# Designing a minibinder against a DUF4440 domain-containing protein

An open stretch of β-strands is a chemically mixed surface to bind. Aliphatic and aromatic side chains lie beside hydroxyls, amides and charges, and a partner has to cover the former without stranding the latter. The target here, a DUF4440 domain-containing protein from a Rhodospirillaceae bacterium, offers such a site, bordered by loops. All structures and binding effects below are model predictions, and experiments might show otherwise.

Target sequence: MSIAEKVILSHHQSINEGDTEAYLNTICFPFTFHRYDGQFYRITCIESYRSEYPMPWELIRNYEPGWSYTELEELEEVTKSSTQLAYKLVARRITSEGKTSTIFQAIWVLGRTKDTWGVQTRYNLGIFNGNEDLAA

Starting minibinder, 93 residues: NDLEDYLDEAIEIVEEEFPDLDGEFEVIVATQFPSGNVLVFFKFSPDDDDDDDDELRFILIVFTEKPDGDVDVDVYDIVIDRDGNTTVTRRRR

Folding the sequences together gives this model.
């Protein structure tokens, strides 16, 4: 398993666990993400994230109150630059009863600062205005 | 409209909107939502493999079906430079 894939899995698992500091420690700033309202947001530093933005699990629970965890099904590097790696992933949100509520696709782009990799950009492509956030 | 029709249109749009880009557009995600909206995400691969360009480029196209049957098309040009600075430029509405 590559270092980049380990960062993706840590980022993913920290969201399932609702572990704020573990989650933030997998991010490379400036951090850009596609939010539930269909717009792109940019967060310049960890302090701004912590104080001004909801965590992913808070957002997920607002849209899917029965959500228990997200299962990562597919992970594939789709492109890269000298300093970034872009991954396509397929994921499913699982309810407390063990049922799949949502299947979605995303592009996560990893950046590197010195020798430390972090998630720098997320495009959650099942997340576009309220109804599209819950792809069939 | 089915996803394949929108996919064909998305391919035409990227070629029409970005004629100055020498390279290949490849669809990496295509999704139709229950609302009927369609989202197509492209990566752009420059033709020149010797380019020292340290950026990533994606194109996101969103088709929004209106009640009267018209379709709005939004095109997002997404450029991520070597330092991770992301520029999102929206075209058309």
């Amino acid at each position: 398993m590559s270092i980049a894939e380990k960062v993706i899995l840590s980022h993913h698992q920290s969201i399932n666990e609702g572990d704020t500091e573990a989650y933030l420690n997998t991010i490379c700033f400036p951090f850009t993400f596609h939010r539930y309202d269909g717009q792109f947001y940019r967060i310049t530093c960890i302090e701004s994230y912590r104080s001004e933005y909801p965590m992913p699990w808070e957002l997920i629970r607002n849209y899917e109150p029965g959500w228990s965890y997200t299962e990562l099904e597919e992970l594939e590097e789709v492109t890269k630059s000298s300093t970034q790696l872009a991954y396509k992933l397929v994921a499913r949100r699982i309810t407390s009863e063990g049922k799949t509520s949502t299947i979605f696709q995303a592009i996560w782009v990893l950046g590197r600062t010195k020798d430390t990799w972090g998630v720098q950009t997320r495009y959650n492509l099942g997340i576009f205005n309220g109804n599209e956030d819950l792809a069939a | 409209n089915d996803l394949e029709d929108y996919l064909d249109e998305a391919i035409e749009i990227v070629e029409e909107e970005f004629p100055d880009l020498d390279g290949e557009f490849e669809v990496i995600v295509a999704t139709q939502f229950p609302s009927g909206n369609v989202l197509v995400f492209f990566k752009f691969s420059p033709d020149d493999d010797d380019d020292d360009d340290d950026e990533l480029r994606f194109i996101l196209i969103v088709f929004t079906e209106k009640p009267d049957g018209d379709v709005d098309v939004d095109v997002y040009d997404i450029v991520i430079d070597r330092d991770g600075n992301t520029t999102v430029t929206r075209r058309r509405r």

Substitutions are always in the binder. Each variant is made from the incumbent, the best design so far, and compared with it.

## 1. I28L/F33N

When it comes to I28L/F33N, predicted binding to the target gets worse. In the starting design, both residues belong to the binder's first strand. Ile28 packs against target Ile107 and makes a backbone hydrogen bond to Lys88, while Phe33 lies over target Gly126. The variant cannot be placed reliably on the target. A small amide may cover the glycine poorly, but the two effects are not separated. The starting design remains the incumbent.

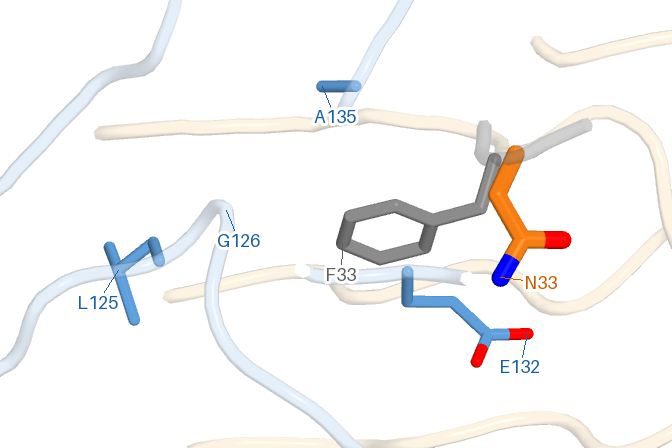
F33N near target Leu125, Gly126 and Glu132, overlaid on the earlier pose, with the old side chain gray, the new one orange and target residues blue. The close-ups each come from a single predicted structure, whose polar contacts are dashed; the discussion ignores those that don't recur across predictions.

## 2. G84Y/T86Y

Modelled binding after G84Y/T86Y deteriorates sharply. On the binder's fifth strand, Gly84 only grazes target Pro30, Gln84 and Gln120, and Thr86 rests against target Thr32. With tyrosines at both positions, no dependable complex emerges. The rings may be too bulky here, and losing glycine also restricts the backbone. Neither is kept.

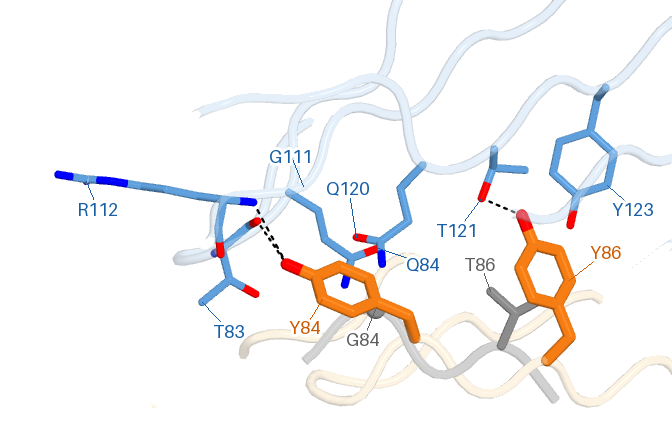
G84Y/T86Y with target Gln84, Gln120, Thr121 and Tyr123.

## 3. K43Y/N85I

Once K43Y/N85I is introduced, the design is predicted to be a weaker binder. Lys43, on the second strand, hydrogen-bonds to the backbone of target Val78, whereas tyrosine packs against and bonds to Thr79. Ile85 touches target Arg42 but cannot reproduce the hydrogen bond from Asn85.

Binder Ile28 gains contact with Val78, but Leu56 leaves target Lys80 and Ser81, and Phe58 leaves Thr79. The tyrosine may be displacing its neighbours. The incumbent stands.

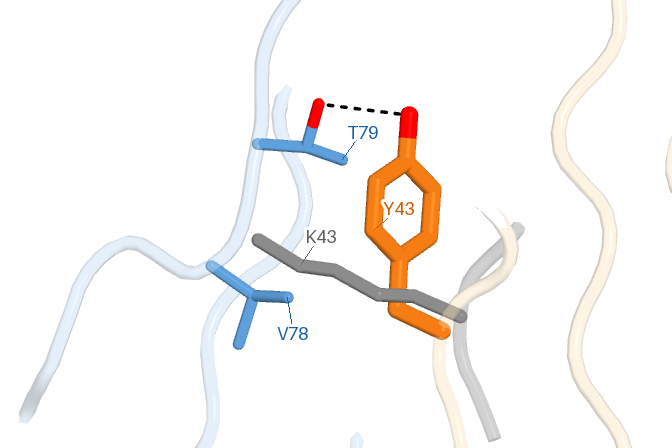
K43Y beside target Val78 and Thr79.

## 4. T31I/L39T

With T31I/L39T, predicted binding gets better. Thr31, on the first strand, hydrogen-bonds to target Gln105. Isoleucine exchanges that bond for packing across Gln105, Leu125 and Gly126, and binder Phe33 now reaches target Ile127. On the second strand, the smaller Thr39 keeps only a light touch on Leu125, which Leu39 packs against.

The job of covering Leu125 seems to pass from position 39 to position 31, though the gain cannot be assigned to either alone. Both enter the new incumbent.

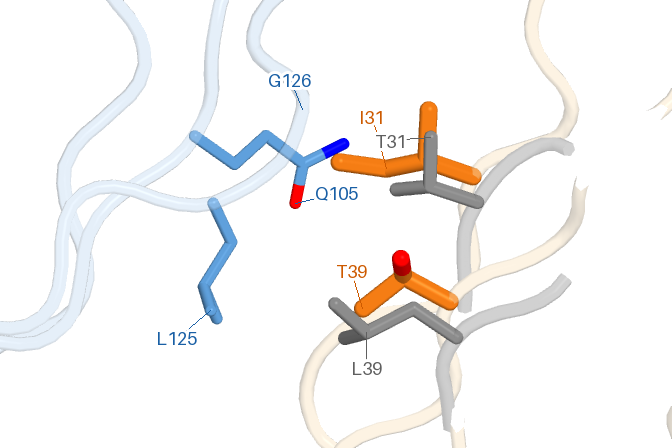
T31I/L39T with target Gln105, Leu125 and Gly126.

## 5. I78V/R82G

Computed binding after I78V/R82G deteriorates. Ile78, on the fourth strand, spans target Phe40 and Tyr123; valine, one carbon shorter, reaches only Tyr123. Gly82 preserves the loop's backbone hydrogen bond to target Thr83, and binder Ser35 gains a bond to target Glu132. Thinner packing or a floppier loop could explain the decline. The pair is dropped.

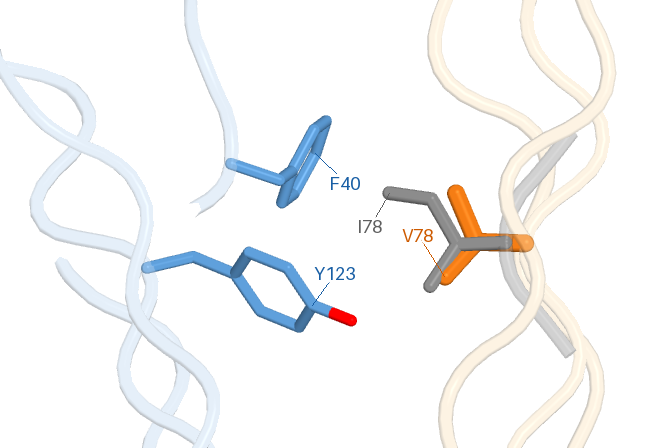
I78V facing target Phe40 and Tyr123.

## 6. F58L

Once F58L is introduced, the modelled binder becomes weaker. Phe58 projects from the third strand onto target Thr79, Ile107 and Val109, while leucine merely brushes Thr79 and Tyr123. Binder Ile28 also loses its hold on target Lys88 and Ile107, Lys43 switches its hydrogen bond from Val78 to Thr79, and Ile80 picks up target Gln84.

This lone substitution suggests that hydrophobicity is not enough: the patch appears to need the ring's breadth and reach. Phe58 stays.

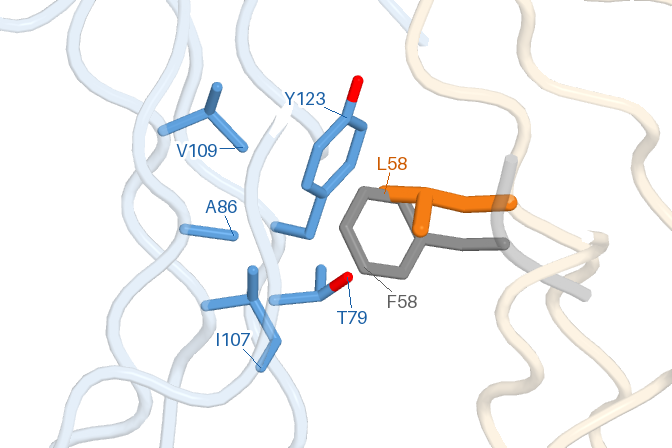
F58L among target Thr79, Ile107, Val109 and Tyr123.

## 7. N37D

As for N37D, predicted binding gets much worse. Asn37, on the second strand, makes only glancing contact with target Tyr36, yet the aspartate variant has no trustworthy binding geometry. That contact does not explain so large an effect. Possibly the new charge is repelled by acidic residues in the target's loops, or the amide helps shape the binder itself. Asn37 is retained.

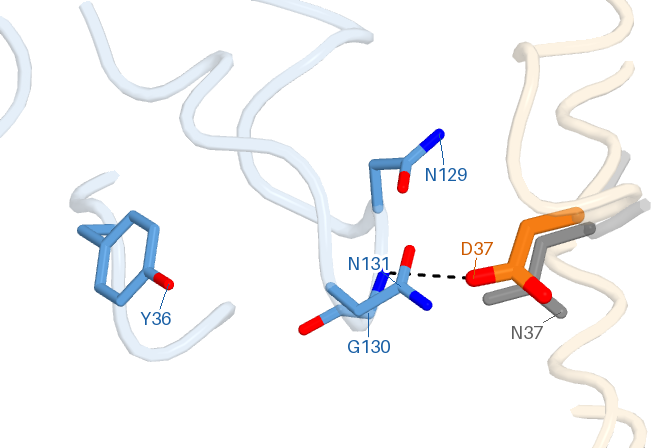
N37D near target Tyr36, Asn129, Gly130 and Asn131.

## 8. D22K/I80T

Modelled binding after D22K/I80T improves. Position 22 lies in a loop and makes no lasting target contact as either residue. On the fourth strand, Ile80 packs against target Val109 and Thr121, whereas threonine lies against Gln84. Binder Leu56 also gains Gln84, while Phe33 loses target Ile127.

These contacts offer no clear reason for the gain. A polar residue may suit the surroundings of position 80, or the charge reversal may act indirectly. Both substitutions are carried forward.

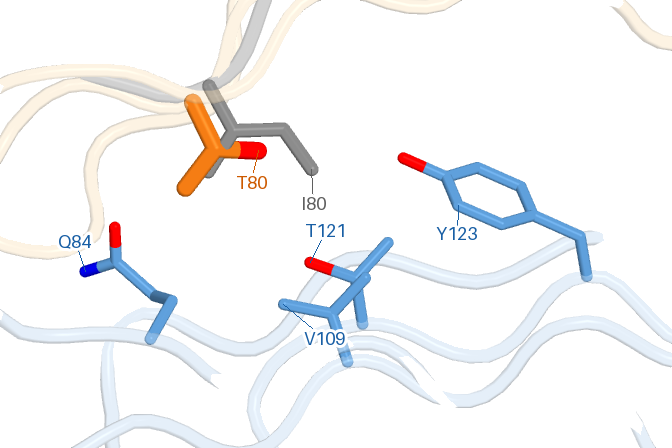
I80T with target Gln84, Val109, Thr121 and Tyr123.

## 9. F33M/T86E

Once F33M/T86E is introduced, the design becomes a tighter binder in the model. Phe33 contacts target Gly126 and Asp133; flexible methionine keeps Gly126 and extends to Tyr36, Ile127 and Glu132. Thr86 touches target Thr32 and hydrogen-bonds to Thr121. The longer glutamate instead bonds to His34 and Tyr123, both plausible donors for a carboxylate, and makes a backbone bond to Arg42.

Binder Pro34 gains target Ile127 and Phe58 gains Tyr123, although Leu60, Tyr76 and Ile78 all leave target Phe40. Either substitution could drive the improvement, and both join the incumbent.

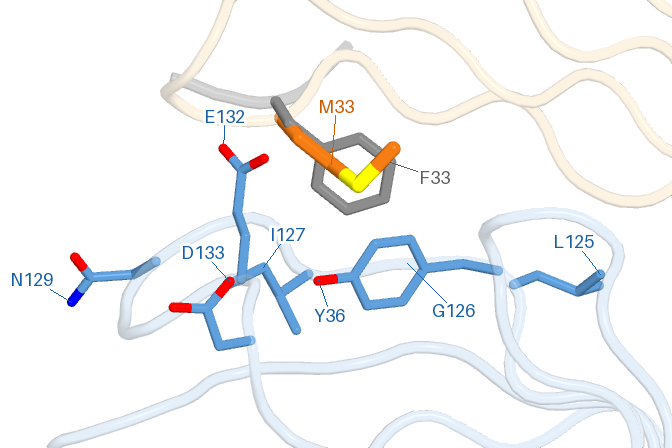
F33M beside target Tyr36, Gly126, Ile127, Glu132 and Asp133.

## 10. F41R/L56S

When it comes to F41R/L56S, predicted binding gets far worse. Phe41, on the second strand, covers target Ile107, Tyr123 and Leu125. Leu56, on the third, lies against target Lys80, Ser81, Gln84 and Val109. The variant has no credible docked arrangement. Putting a charge on a hydrophobic patch and shrinking a broad packing contact are both likely to be costly, so the incumbent's Phe41 and Leu56 fit the site more naturally, and they remain.

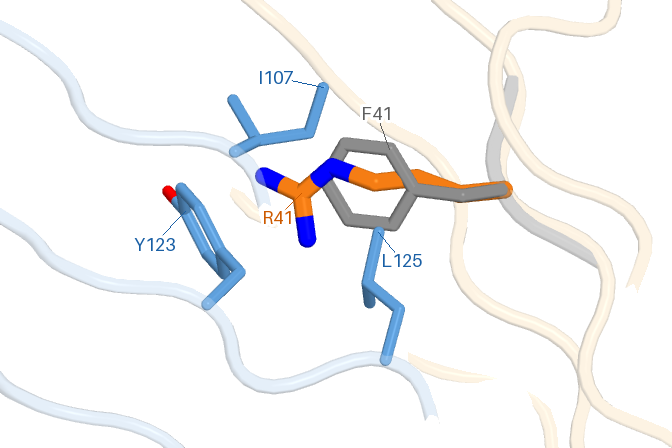
F41R overlaid on the earlier pose, with target Ile107, Tyr123 and Leu125.

## 11. I28L/S35N

Computed binding after I28L/S35N remains comparable. Leu28 reproduces isoleucine's packing on target Val78 and Ile107 and its backbone bond to Lys88. In the loop after the first strand, Asn35 gives up the hydrogen bonds from Ser35 to target Glu132, which therefore seem dispensable. Binder Glu86 gains target Thr32, and Met33 loses Tyr36.

Leucine's acceptability here points toward F33N as the trouble in variant 1, although the background differs. The incumbent is unchanged.

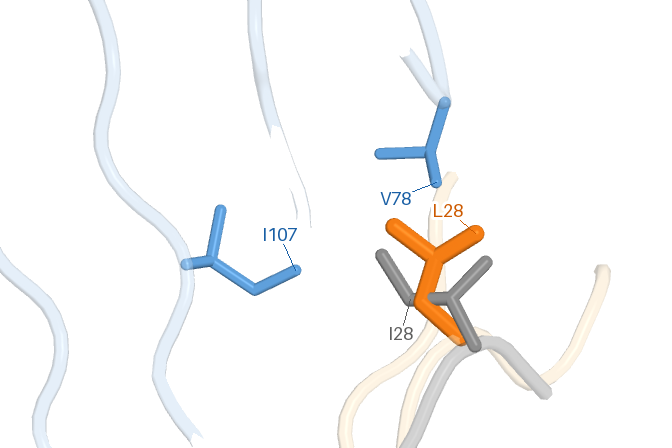
I28L against target Val78 and Ile107.

## 12. Q32I/E86I

Once Q32I/E86I is introduced, the design is predicted to be a far weaker binder. Gln32, on the first strand, only skims target Ile127, and isoleucine makes no persistent contact. Ile86 packs against target Thr32 and Thr121 but loses glutamate's hydrogen bonds to His34 and Tyr123, along with the backbone bond to Arg42.

Binder Thr39 also loses a bond to the backbone of target Leu125, and Phe58 leaves Tyr123. The vanished polar network at position 86 is the likelier cause. Neither substitution is kept.

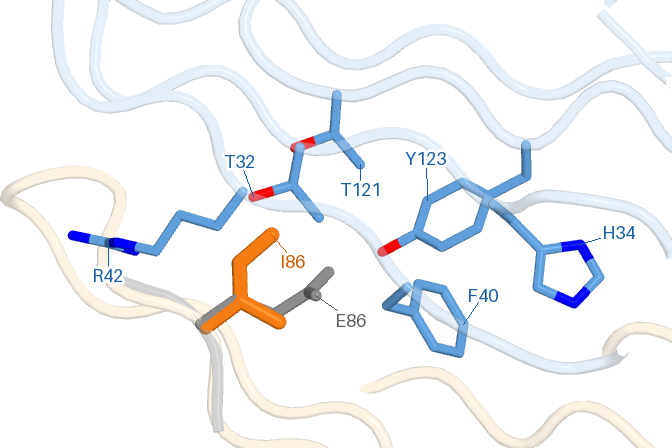
E86I among target Thr32, His34, Arg42, Thr121 and Tyr123.

## 13. E55Y/E86I

With E55Y/E86I, modelled binding gets much worse. Loop position 55 stays peripheral, grazing target Ser81 as glutamate and also Gln84 as tyrosine. Ile86 again trades the hydrogen bonds for packing on target Thr32 and Thr121. Binder Ile78 regains target Phe40, while Arg82 loses its backbone bond to Thr83.

A large decline with each of two different partners strongly implicates E86I, though it is not tested alone. The incumbent keeps Glu55 and Glu86.

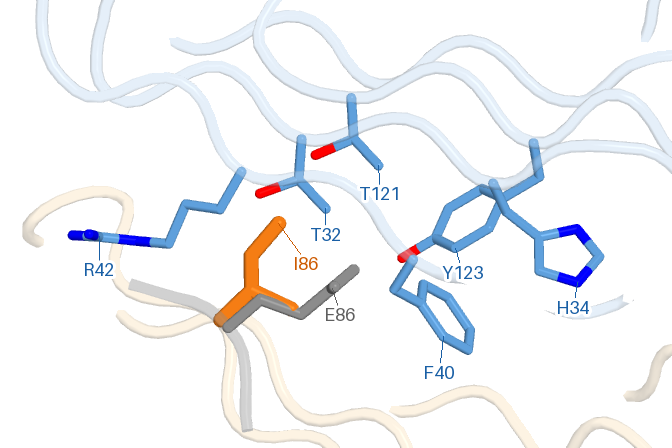
E86I with target His34, Phe40, Thr121 and Tyr123.

## 14. T80K

Predicted binding after T80K improves. In the incumbent, Thr80 sits only loosely against target Gln84 and Tyr123. Lysine packs against Val109 and hydrogen-bonds to Thr121. Backbone bonds also appear from binder Asp54, Asp81 and Asp83 to target Ser81, Gln84 and Gln120, respectively.

The gain belongs to this single substitution. Lysine plausibly combines what isoleucine and threonine offer separately: a hydrocarbon stretch for the valine and a polar group for the hydroxyl beside it. This variant becomes the incumbent.

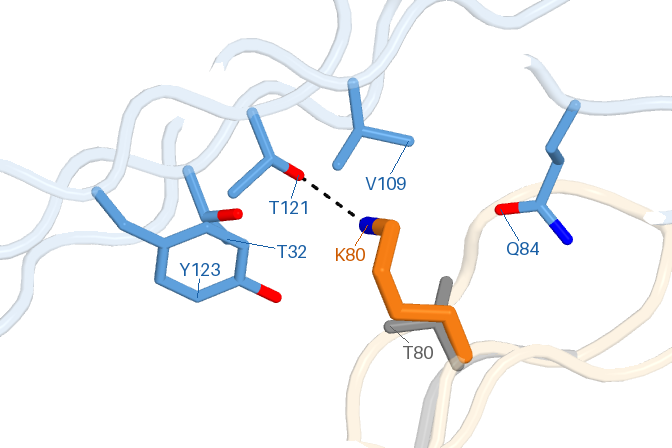
T80K with target Gln84, Val109, Thr121 and Tyr123.

## 15. I28L/R57H

Once I28L/R57H is introduced, the binder is predicted to be neither tighter nor weaker. Leu28 keeps target Val78 and the backbone bond to Lys88, and adds Ile107. Position 57, on the third strand, has no stable target contact before or after. Binder Lys43 moves its hydrogen bond from the Val78 backbone to Thr79. These look like equivalent arrangements, and the incumbent stays.

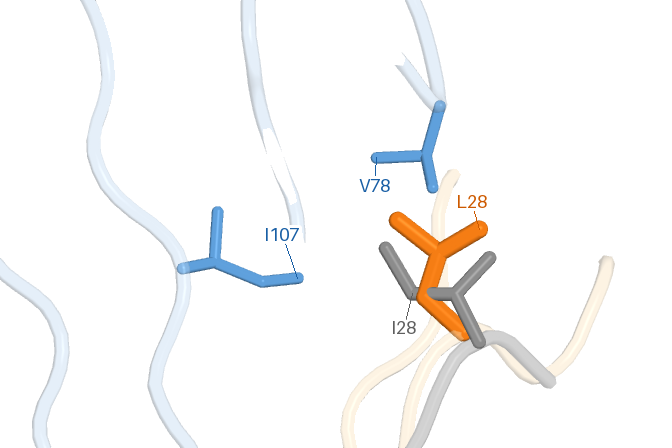
I28L beside target Val78 and Ile107.

## 16. N85E

As for N85E, computed binding stays about where it was. On the fifth strand, the hydrogen bond from Asn85 to target Arg42 becomes a salt bridge, and binder Lys80 gains target Gln84. Meanwhile, binder Met33, Pro34 and Ser35 lose contacts around target Phe128 and Glu132. Those losses, or the cost of stripping water from charged groups, may offset the ion pair. Asn85 is retained.

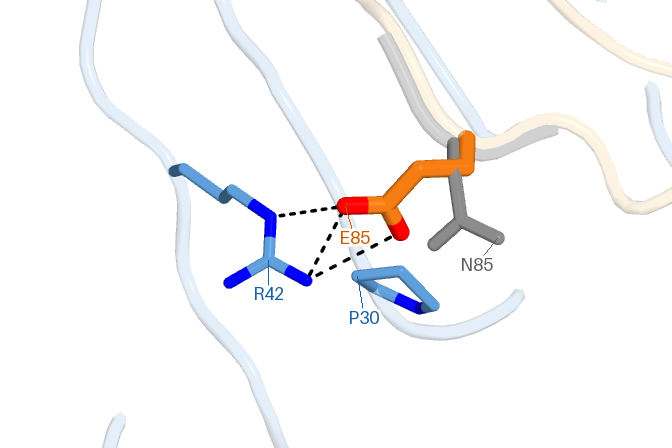
N85E near target Pro30 and Arg42.

## 17. D53K

Modelled binding after D53K remains comparable. Loop residue Asp53 makes a backbone-to-backbone hydrogen bond with target Ser82, whereas lysine only brushes Ser81 and Ser82. Binder Asp54 also loses its backbone bond to Ser81. This rim appears to contribute little and to accept either charge. The substitution is not adopted.

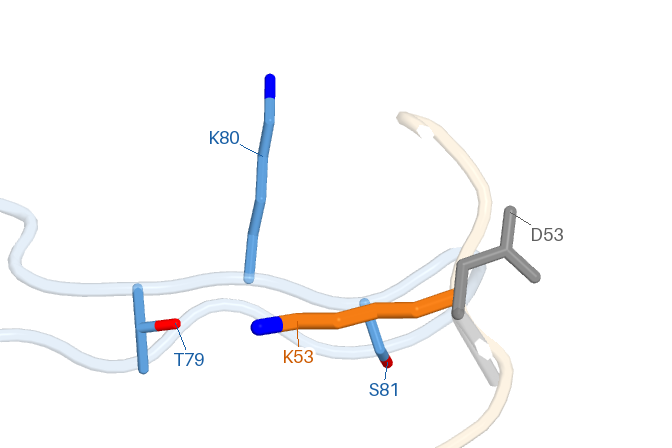
D53K near target Thr79, Lys80 and Ser81.

## 18. I28L/D53K

Once I28L/D53K is introduced, predicted binding is neither tighter nor weaker. Leu28 again adds target Ile107 while holding Val78 and Lys88. This time Lys53 keeps the backbone bond with target Ser82, although Asp54 still loses its bond to Ser81. The Ser82 bond thus comes and goes with no evident consequence, which is consistent with a mobile loop. The incumbent holds.

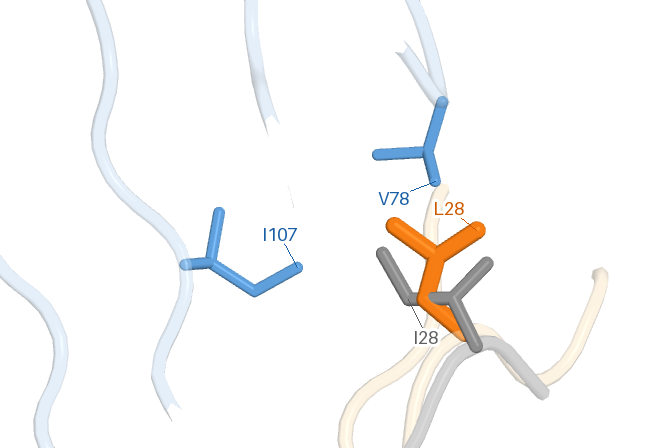
I28L with target Val78 and Ile107.

## 19. F58K/I78T

When it comes to F58K/I78T, predicted binding gets far worse. Phe58 covers target Thr79, Val109 and Tyr123, and Ile78 also presses against Tyr123. With both made polar, the model finds no convincing complex. The individual costs are unknown, but the result agrees with variants 5 and 6 in suggesting that this region needs substantial hydrophobic side chains. Both substitutions are discarded.

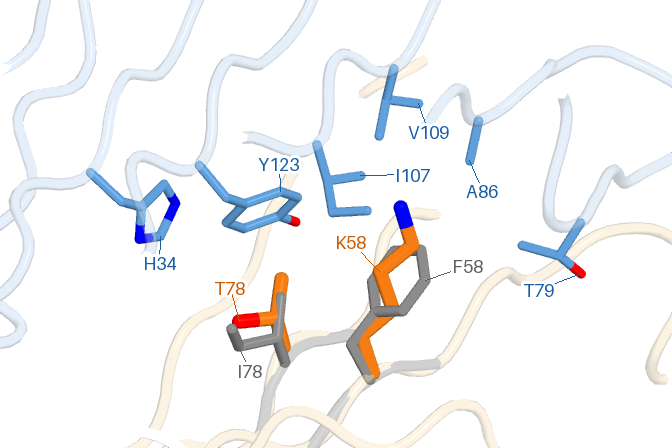
F58K/I78T overlaid on the earlier pose, with target Thr79, Ile107, Val109 and Tyr123.

## The resulting design

The best design overall is variant 14, which carries D22K/T31I/F33M/L39T/I80K/T86E relative to the start. It is predicted to bind far better than the starting design, and its interface is modelled with confidence.

Final sequence: NDLEDYLDEAIEIVEEEFPDLKGEFEVIVAIQMPSGNVTVFFKFSPDDDDDDDDELRFILIVFTEKPDGDVDVDVYDIVKDRDGNETVTRRRR

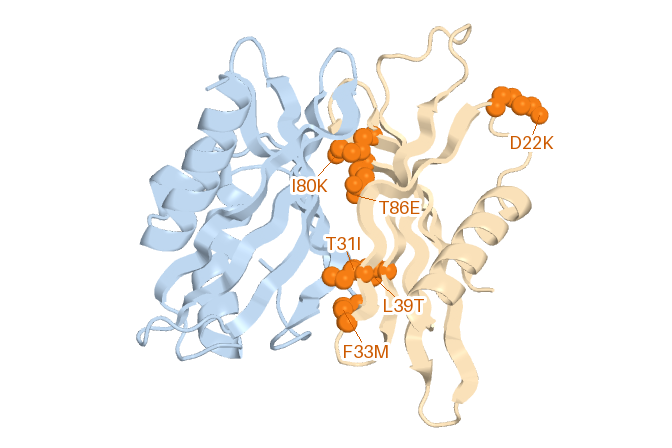
The whole final complex, with the target pale blue, the binder pale orange and side chains that differ from the start as orange spheres.

## What this target wants from a binder

The predictions favor a hydrophobic centre over target Ile107, Val109, Tyr123 and Leu125, supplied by binder Val29, Phe41, Phe58 and Ile78, with Leu56 alongside. The evidence for an aromatic ring is most direct at position 58. Position 28 accepts isoleucine or leucine. Along target Gly126 to Phe128, the favored design has nonpolar Ile31 and Met33, with Thr39 bonding to the Leu125 backbone, though each of these arrives as part of a pair.

Beside that centre, the predictions favor long side chains with polar tips. Binder Lys80 crosses target Val109 to reach Thr121, and Glu86 meets target His34 and Tyr123. Binder positions 35, 53 and 57 tolerate the changes tried, and a salt bridge from position 85 brings no predicted advantage.

The changes to avoid, on these predictions, are smaller or polar residues in the hydrophobic centre, isoleucine at 86, paired tyrosines at 84 and 86, and aspartate at 37, where the modelled penalty is large despite very little direct contact.